Scientist: The surface this binder covers is mostly beta strand, with a few loop residues alongside, and it belongs to the ATP synthase epsilon chain.

The target sequence is: MAGSTMEVNIVSAARPVWSGTAKSVTIPAYAGGMGILPDHEPVLTVIKEGTVMVVEPDGGKRSFEVTDGFISFDSNKLTVVVEHARSIANAAPDETSMMTVGDGFEGRRQNRQERGRN

The starting design, a helical minibinder of 87 residues, is: SELEKLYKALLRLKSAVESGKKDISKEIAEFKKRVKEYEKEQGIDGGALQVAADLLEKAYYRGPPYGVRLVLRILYKEILREVEANQ

Colleague: Binder helices 3 and 4 lie across the target's nonpolar Val11, Val46, Phe70 and Val81, and form salt bridges with its Arg15, Asp74 and Glu83. Every structure and binding outcome here is a prediction, with no experimental measurement behind it. Each swap is made in the best binder so far, the incumbent, and judged against it.

Scientist: Binder Val71, in helix 4, rests on target Phe70. True or false: Val71Lys would cost some binding.

Colleague: True, the predicted loss is large. No reliable bound arrangement emerges, probably because a charged side chain suits that aromatic surface poorly.

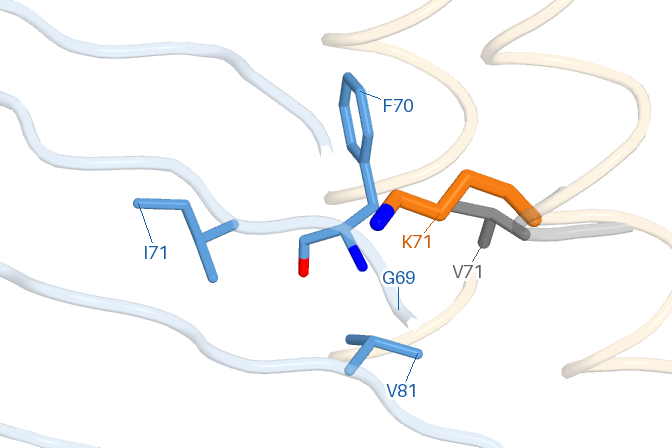
Val71Lys laid onto the earlier pose, with the old side chain gray, the new one orange, and target residues including Phe70 and Val81 blue. Each close-up shows one of several predicted models, with close polar atoms joined by dashes; the text counts only contacts that most of the models share.

Scientist: At the same Phe70 contact, is Val71Arg worth synthesizing for tighter binding?

Colleague: No, it is predicted to bind far worse. It cannot be placed with confidence either, and both results suggest that this spot needs something compact and nonpolar.

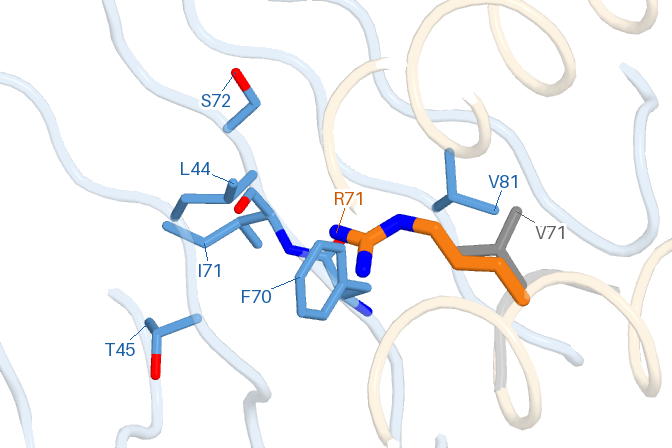
Val71Arg laid onto the earlier pose, near target Leu44, Phe70 and Val81.

Scientist: Binder Ile74, in helix 4, touches target Val81, Val82 and Glu83. What would you expect Ile74Val to do to binding, if anything?

Colleague: I expect it to weaken binding greatly. The bound position becomes uncertain. Valine is just one carbon smaller, so isoleucine's extra reach seems to matter.

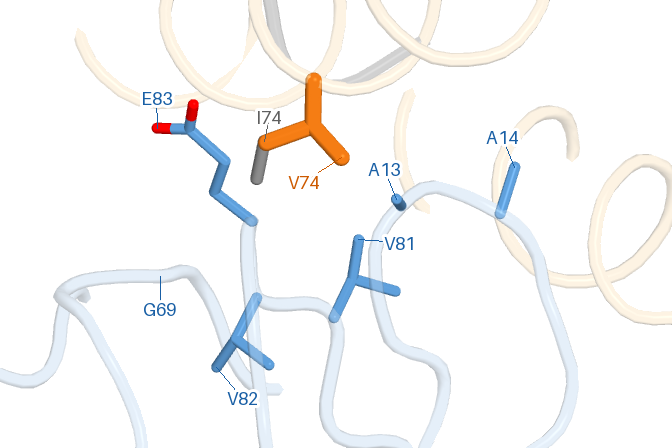
Ile74Val laid onto the earlier pose, near target Val81, Val82 and Glu83.

Scientist: Gly63, in the binder loop between helices 3 and 4, grazes target Leu44. Is Gly63Lys a gain-of-affinity swap?

Colleague: No, predicted affinity falls, and there is no dependable pose. The loop may need glycine's flexibility or its lack of bulk.

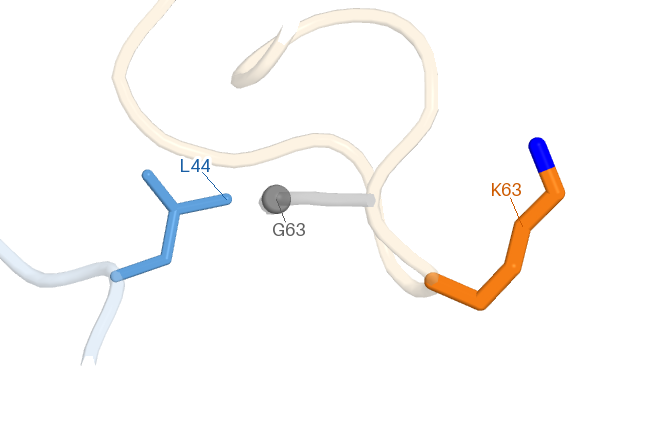
Gly63Lys laid onto the earlier pose, beside target Leu44.

Scientist: Binder Glu78, in helix 4, lies against target Ala13 and Ala14 and forms a salt bridge with Arg15. True or false: Glu78Tyr would cost binding.

Colleague: True, modelled binding drops, and the placement is unclear. Tyrosine cannot keep the charge pair, and its ring may fit poorly against that target loop.

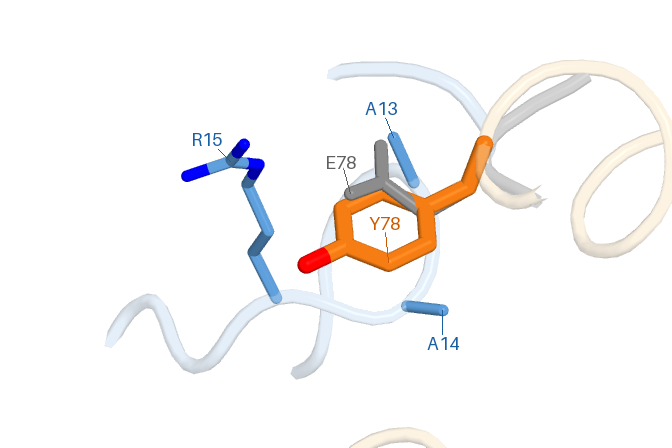
Glu78Tyr laid onto the earlier pose, near target Ala13, Ala14 and Arg15.

Scientist: Binder Lys77, also in helix 4, leans on target Glu83 and pairs with its charge. Is Lys77Trp worth making for a tighter complex?

Colleague: No, it is computed to bind far worse, with no convincing pose. A bulky neutral ring presumably cannot make up for the salt bridge.

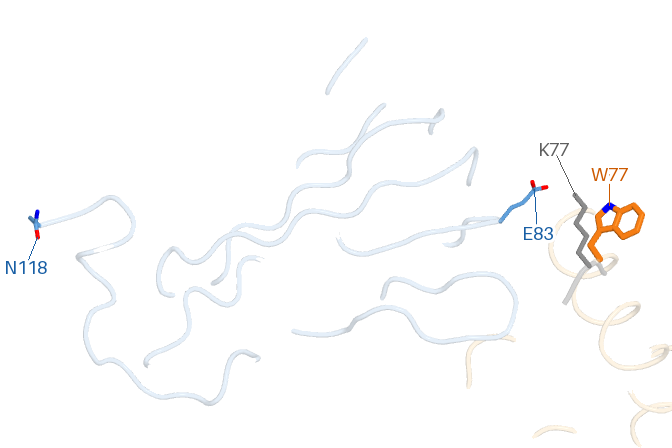
Lys77Trp with target Glu83 and Asn118.

Scientist: Binder Leu70, in helix 4, contacts target Val46, Gly69 and Phe70. What should Leu70Val do to binding strength?

Colleague: It is predicted to strengthen it, so this design becomes the incumbent. Valine keeps the target's Val46 and Gly69 but gives up Phe70. A shorter nonpolar side chain may let the helix settle more comfortably, though the contacts alone do not explain the gain.

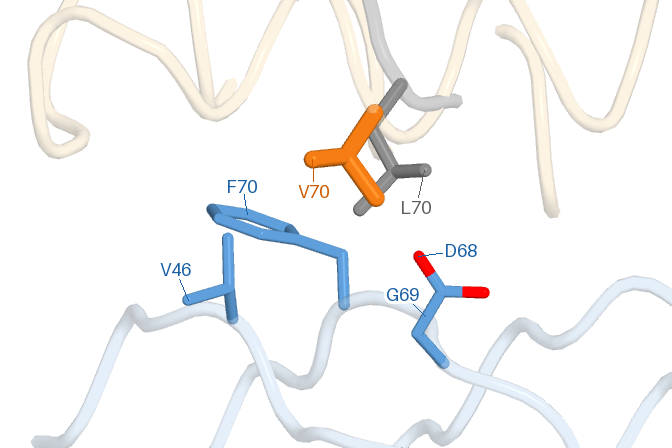
Leu70Val with target Val46, Gly69 and Phe70.

Scientist: Binder Glu82, late in helix 4, has no steady contact with the target. Does Glu82Phe raise affinity?

Colleague: No, it lowers predicted affinity. Phenylalanine finds no lasting partner either, so contacts offer no explanation. Perhaps glutamate simply suits an exposed helical position better.

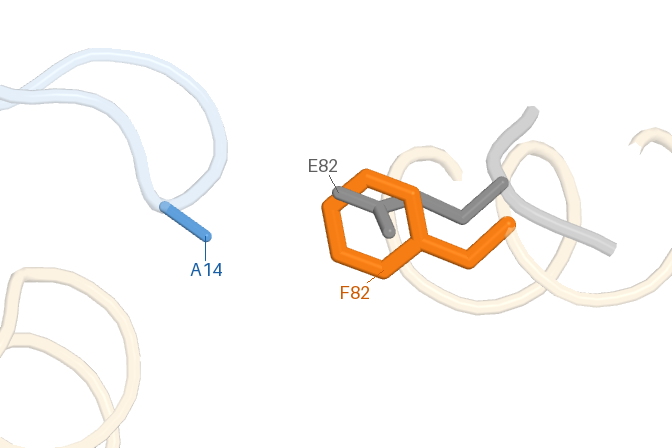
Glu82Phe with target Ala14.

Scientist: The incumbent's Val70 sits on target Val46 and Gly69. True or false: Val70Gln would sacrifice binding.

Colleague: True, and the computed loss is large, leaving no trustworthy pose. Glutamine is longer and polar, and its amide would probably shed water here without gaining hydrogen bonds in return.

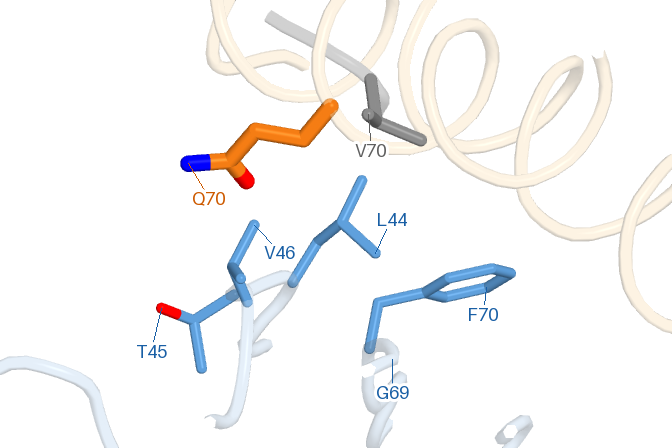
Val70Gln with target Val46, Gly69 and Phe70.

Scientist: Binder Tyr66, early in helix 4, rests against target Val46. Is Tyr66Glu worth synthesizing if I want tighter binding?

Colleague: Yes, likely so: predicted binding improves, and this is the new incumbent. Glutamate still touches target Val46 and shows no new salt bridge, so the cause is unclear. Its methylenes may supply enough packing while its charge favors the start of the helix.

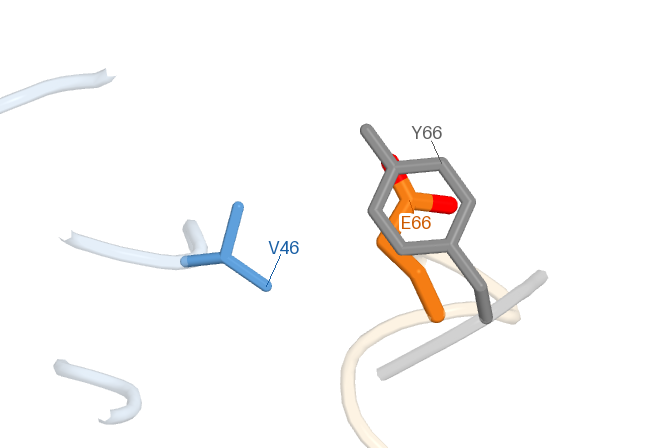
Tyr66Glu beside target Val46, with the old binder laid onto the new pose.

Scientist: Binder Ala48, in helix 3, meets target Val11 and Arg15. What do you expect from Ala48Leu?

Colleague: Much weaker binding, according to the prediction. The binder has no well-defined placement, which suggests that the helix runs too close to the target here to fit leucine.

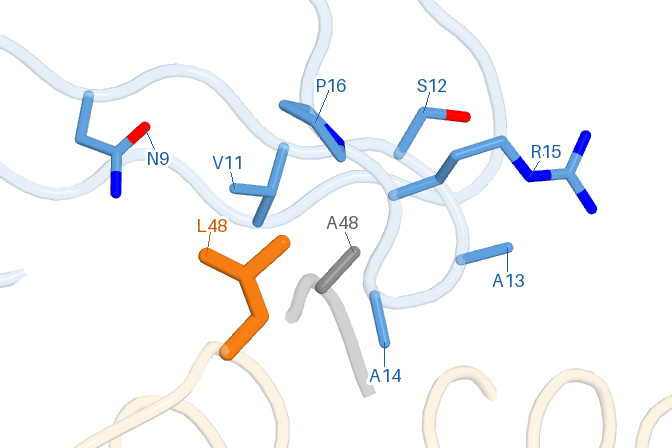
Ala48Leu with target Val11, Ala14 and Arg15.

Scientist: Binder Gly67, in helix 4, only brushes target Val46 and Phe70. Is Gly67Ala a gain-of-affinity swap?

Colleague: No, computed affinity falls steeply, and the pose is unresolved. Alanine usually stabilizes a helix better than glycine, but here even a methyl group may obstruct the close approach to the target.

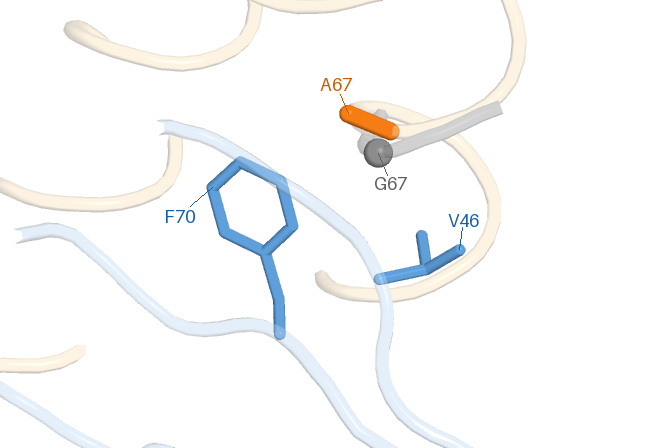
Gly67Ala with target Val46 and Phe70.

Scientist: In the incumbent, loop residue Gly63 lightly touches target Leu44 and Phe70. True or false: Gly63Asn would cost binding.

Colleague: True, a great deal in the model, with no reliable pose. Lysine and asparagine differ in charge and length, so their shared problem is plausibly the loss of glycine's small size or backbone freedom.

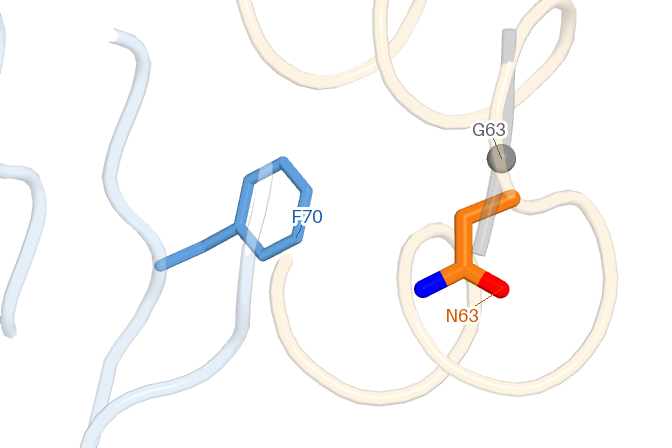
Gly63Asn laid onto the earlier pose, beside target Phe70.

Scientist: Binder Val51, in helix 3, lies on target Val11. Would Val51Trp be worth making for stronger binding?

Colleague: No, it is expected to bind far worse. No clear docking arrangement appears. Tryptophan is largely nonpolar too, but is probably too big for the space between helix and strand.

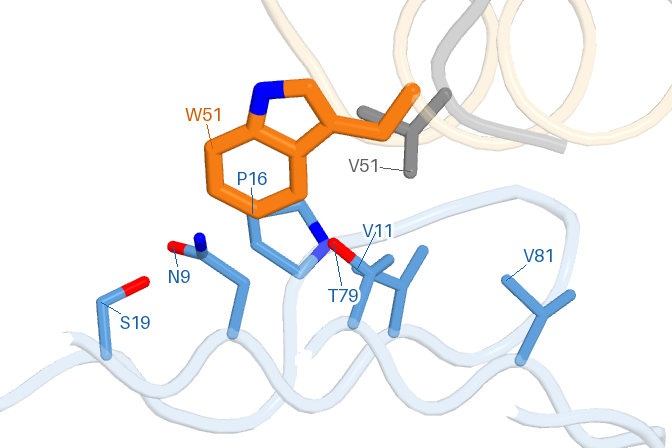
Val51Trp with target Asn9, Val11, Thr79 and Val81.

Scientist: Binder Ile74 now reaches target Ala13 as well as Val81, Val82 and Glu83. What would Ile74Val do in this background?

Colleague: It sharply weakens predicted binding. Valine keeps the other contacts but misses target Ala13, and binder Arg62 loses its salt bridge to target Asp74. That distant change hints that isoleucine helps set how the whole binder sits.

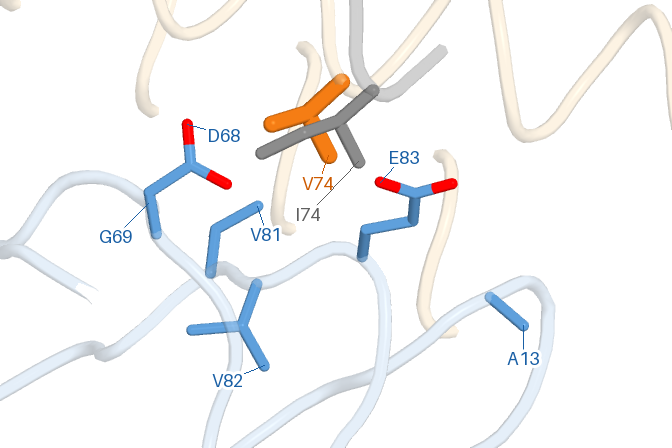
Ile74Val with target Ala13, Val81, Val82 and Glu83.

Scientist: Pro64, in the binder loop, rests on target Phe70. Does Pro64Asn increase affinity?

Colleague: Yes, predicted affinity rises greatly, and this design takes over as incumbent. Asparagine keeps target Phe70, lies against Leu44 and hydrogen bonds to that leucine's backbone. Elsewhere, binder Lys58 gains a salt bridge with target Asp74. The likely reason is that asparagine, which can donate hydrogen bonds where proline cannot, anchors the loop to the target strand.

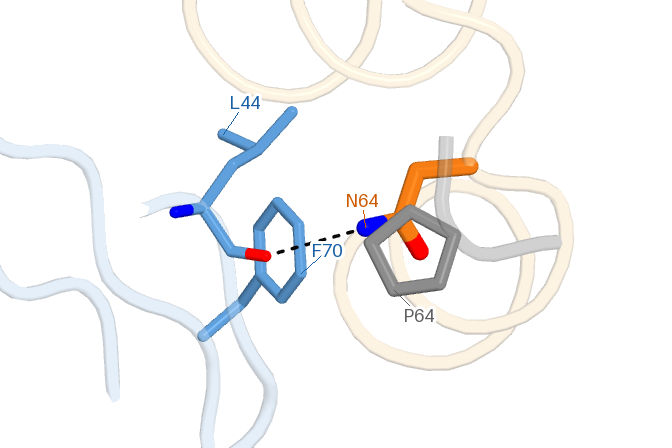
Pro64Asn with target Leu44 and Phe70.

Scientist: In this incumbent, Glu78 contacts target Ala13 and Ala14, without the Arg15 salt bridge. True or false: Glu78Val would lose binding.

Colleague: True, the modelled loss is large. Valine still touches both alanines, but binder Leu49 parts from target Ala13. Taken with the tyrosine result, this suggests that a flexible, helix-friendly side chain fits here better than a ring or a branched one.

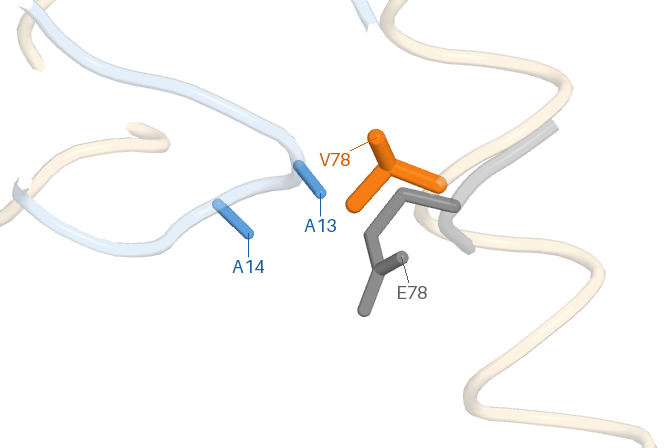
Glu78Val with target Ala13 and Ala14.

Scientist: Binder Leu75, in helix 4, just skims target Ala13. Is Leu75Arg worth synthesizing to tighten binding?

Colleague: No, its predicted binding is far worse, and it cannot be positioned reliably. So faint a contact hardly explains that. Leucine may support the binder's own helix packing, which a charge could disturb.

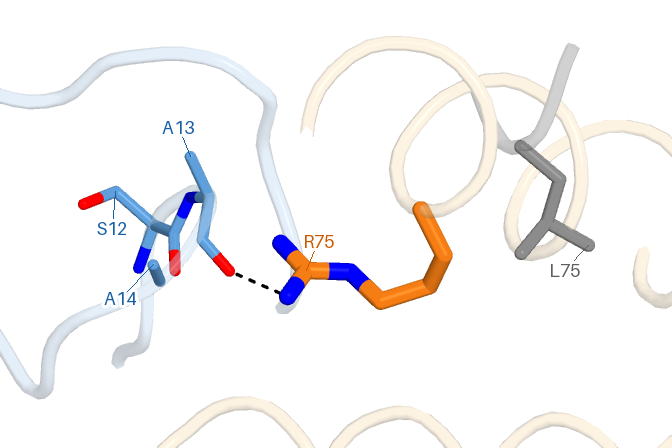
Leu75Arg with target Ser12, Ala13 and Ala14.

Scientist: Which design ranks highest overall?

Colleague: The one carrying Pro64Asn/Tyr66Glu/Leu70Val. It is predicted to bind far better than the start, and its interface is modelled with confidence.

Its sequence is: SELEKLYKALLRLKSAVESGKKDISKEIAEFKKRVKEYEKEQGIDGGALQVAADLLEKAYYRGNPEGVRVVLRILYKEILREVEANQ

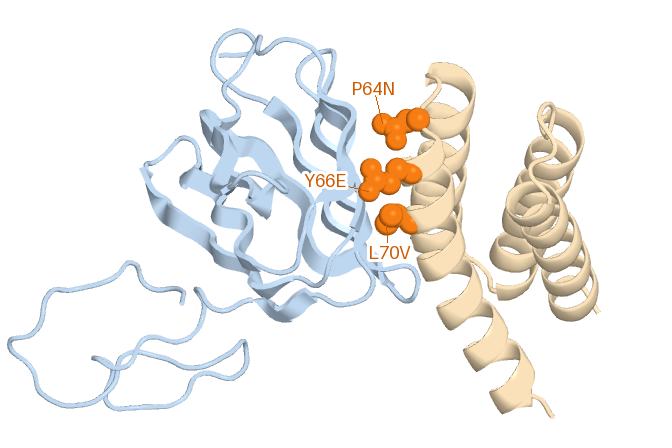
The final complex, with the target pale blue, the binder pale orange and the Pro64Asn/Tyr66Glu/Leu70Val side chains as orange spheres.

Scientist: What does this target want from a binder?

Colleague: The predictions favor a closely fitted nonpolar center. That means binder Val71 on target Phe70, a full isoleucine at binder position 74 across target Val81 to Glu83, and a compact valine at binder position 70 over target Gly69. In helix 3, they favor keeping Ala48 and Val51 small against target Arg15 and Val11. Binder Leu49, Ala52, Leu55 and Ala59 add packing, though no swap tests them.

Around that center, they favor polar side chains on the binder: Asn64 bonding to the backbone of target Leu44, Glu66 beside target Val46, Lys77 paired with target Glu83, and Glu78 against target Ala13 and Ala14. The final model also pairs binder Lys58 and Arg62 with target Asp74, and binder Arg73 with target Asp68, although their separate contributions are untested.

On the binder, the predictions argue against positive charge at 71 or 75, glutamine at 70, added bulk at 48 or 51, and a shorter side chain at 74. They also disfavor aromatic rings at 77, 78 or 82, valine at 78, and replacing Gly63 or Gly67, which appear to matter despite hardly touching the target.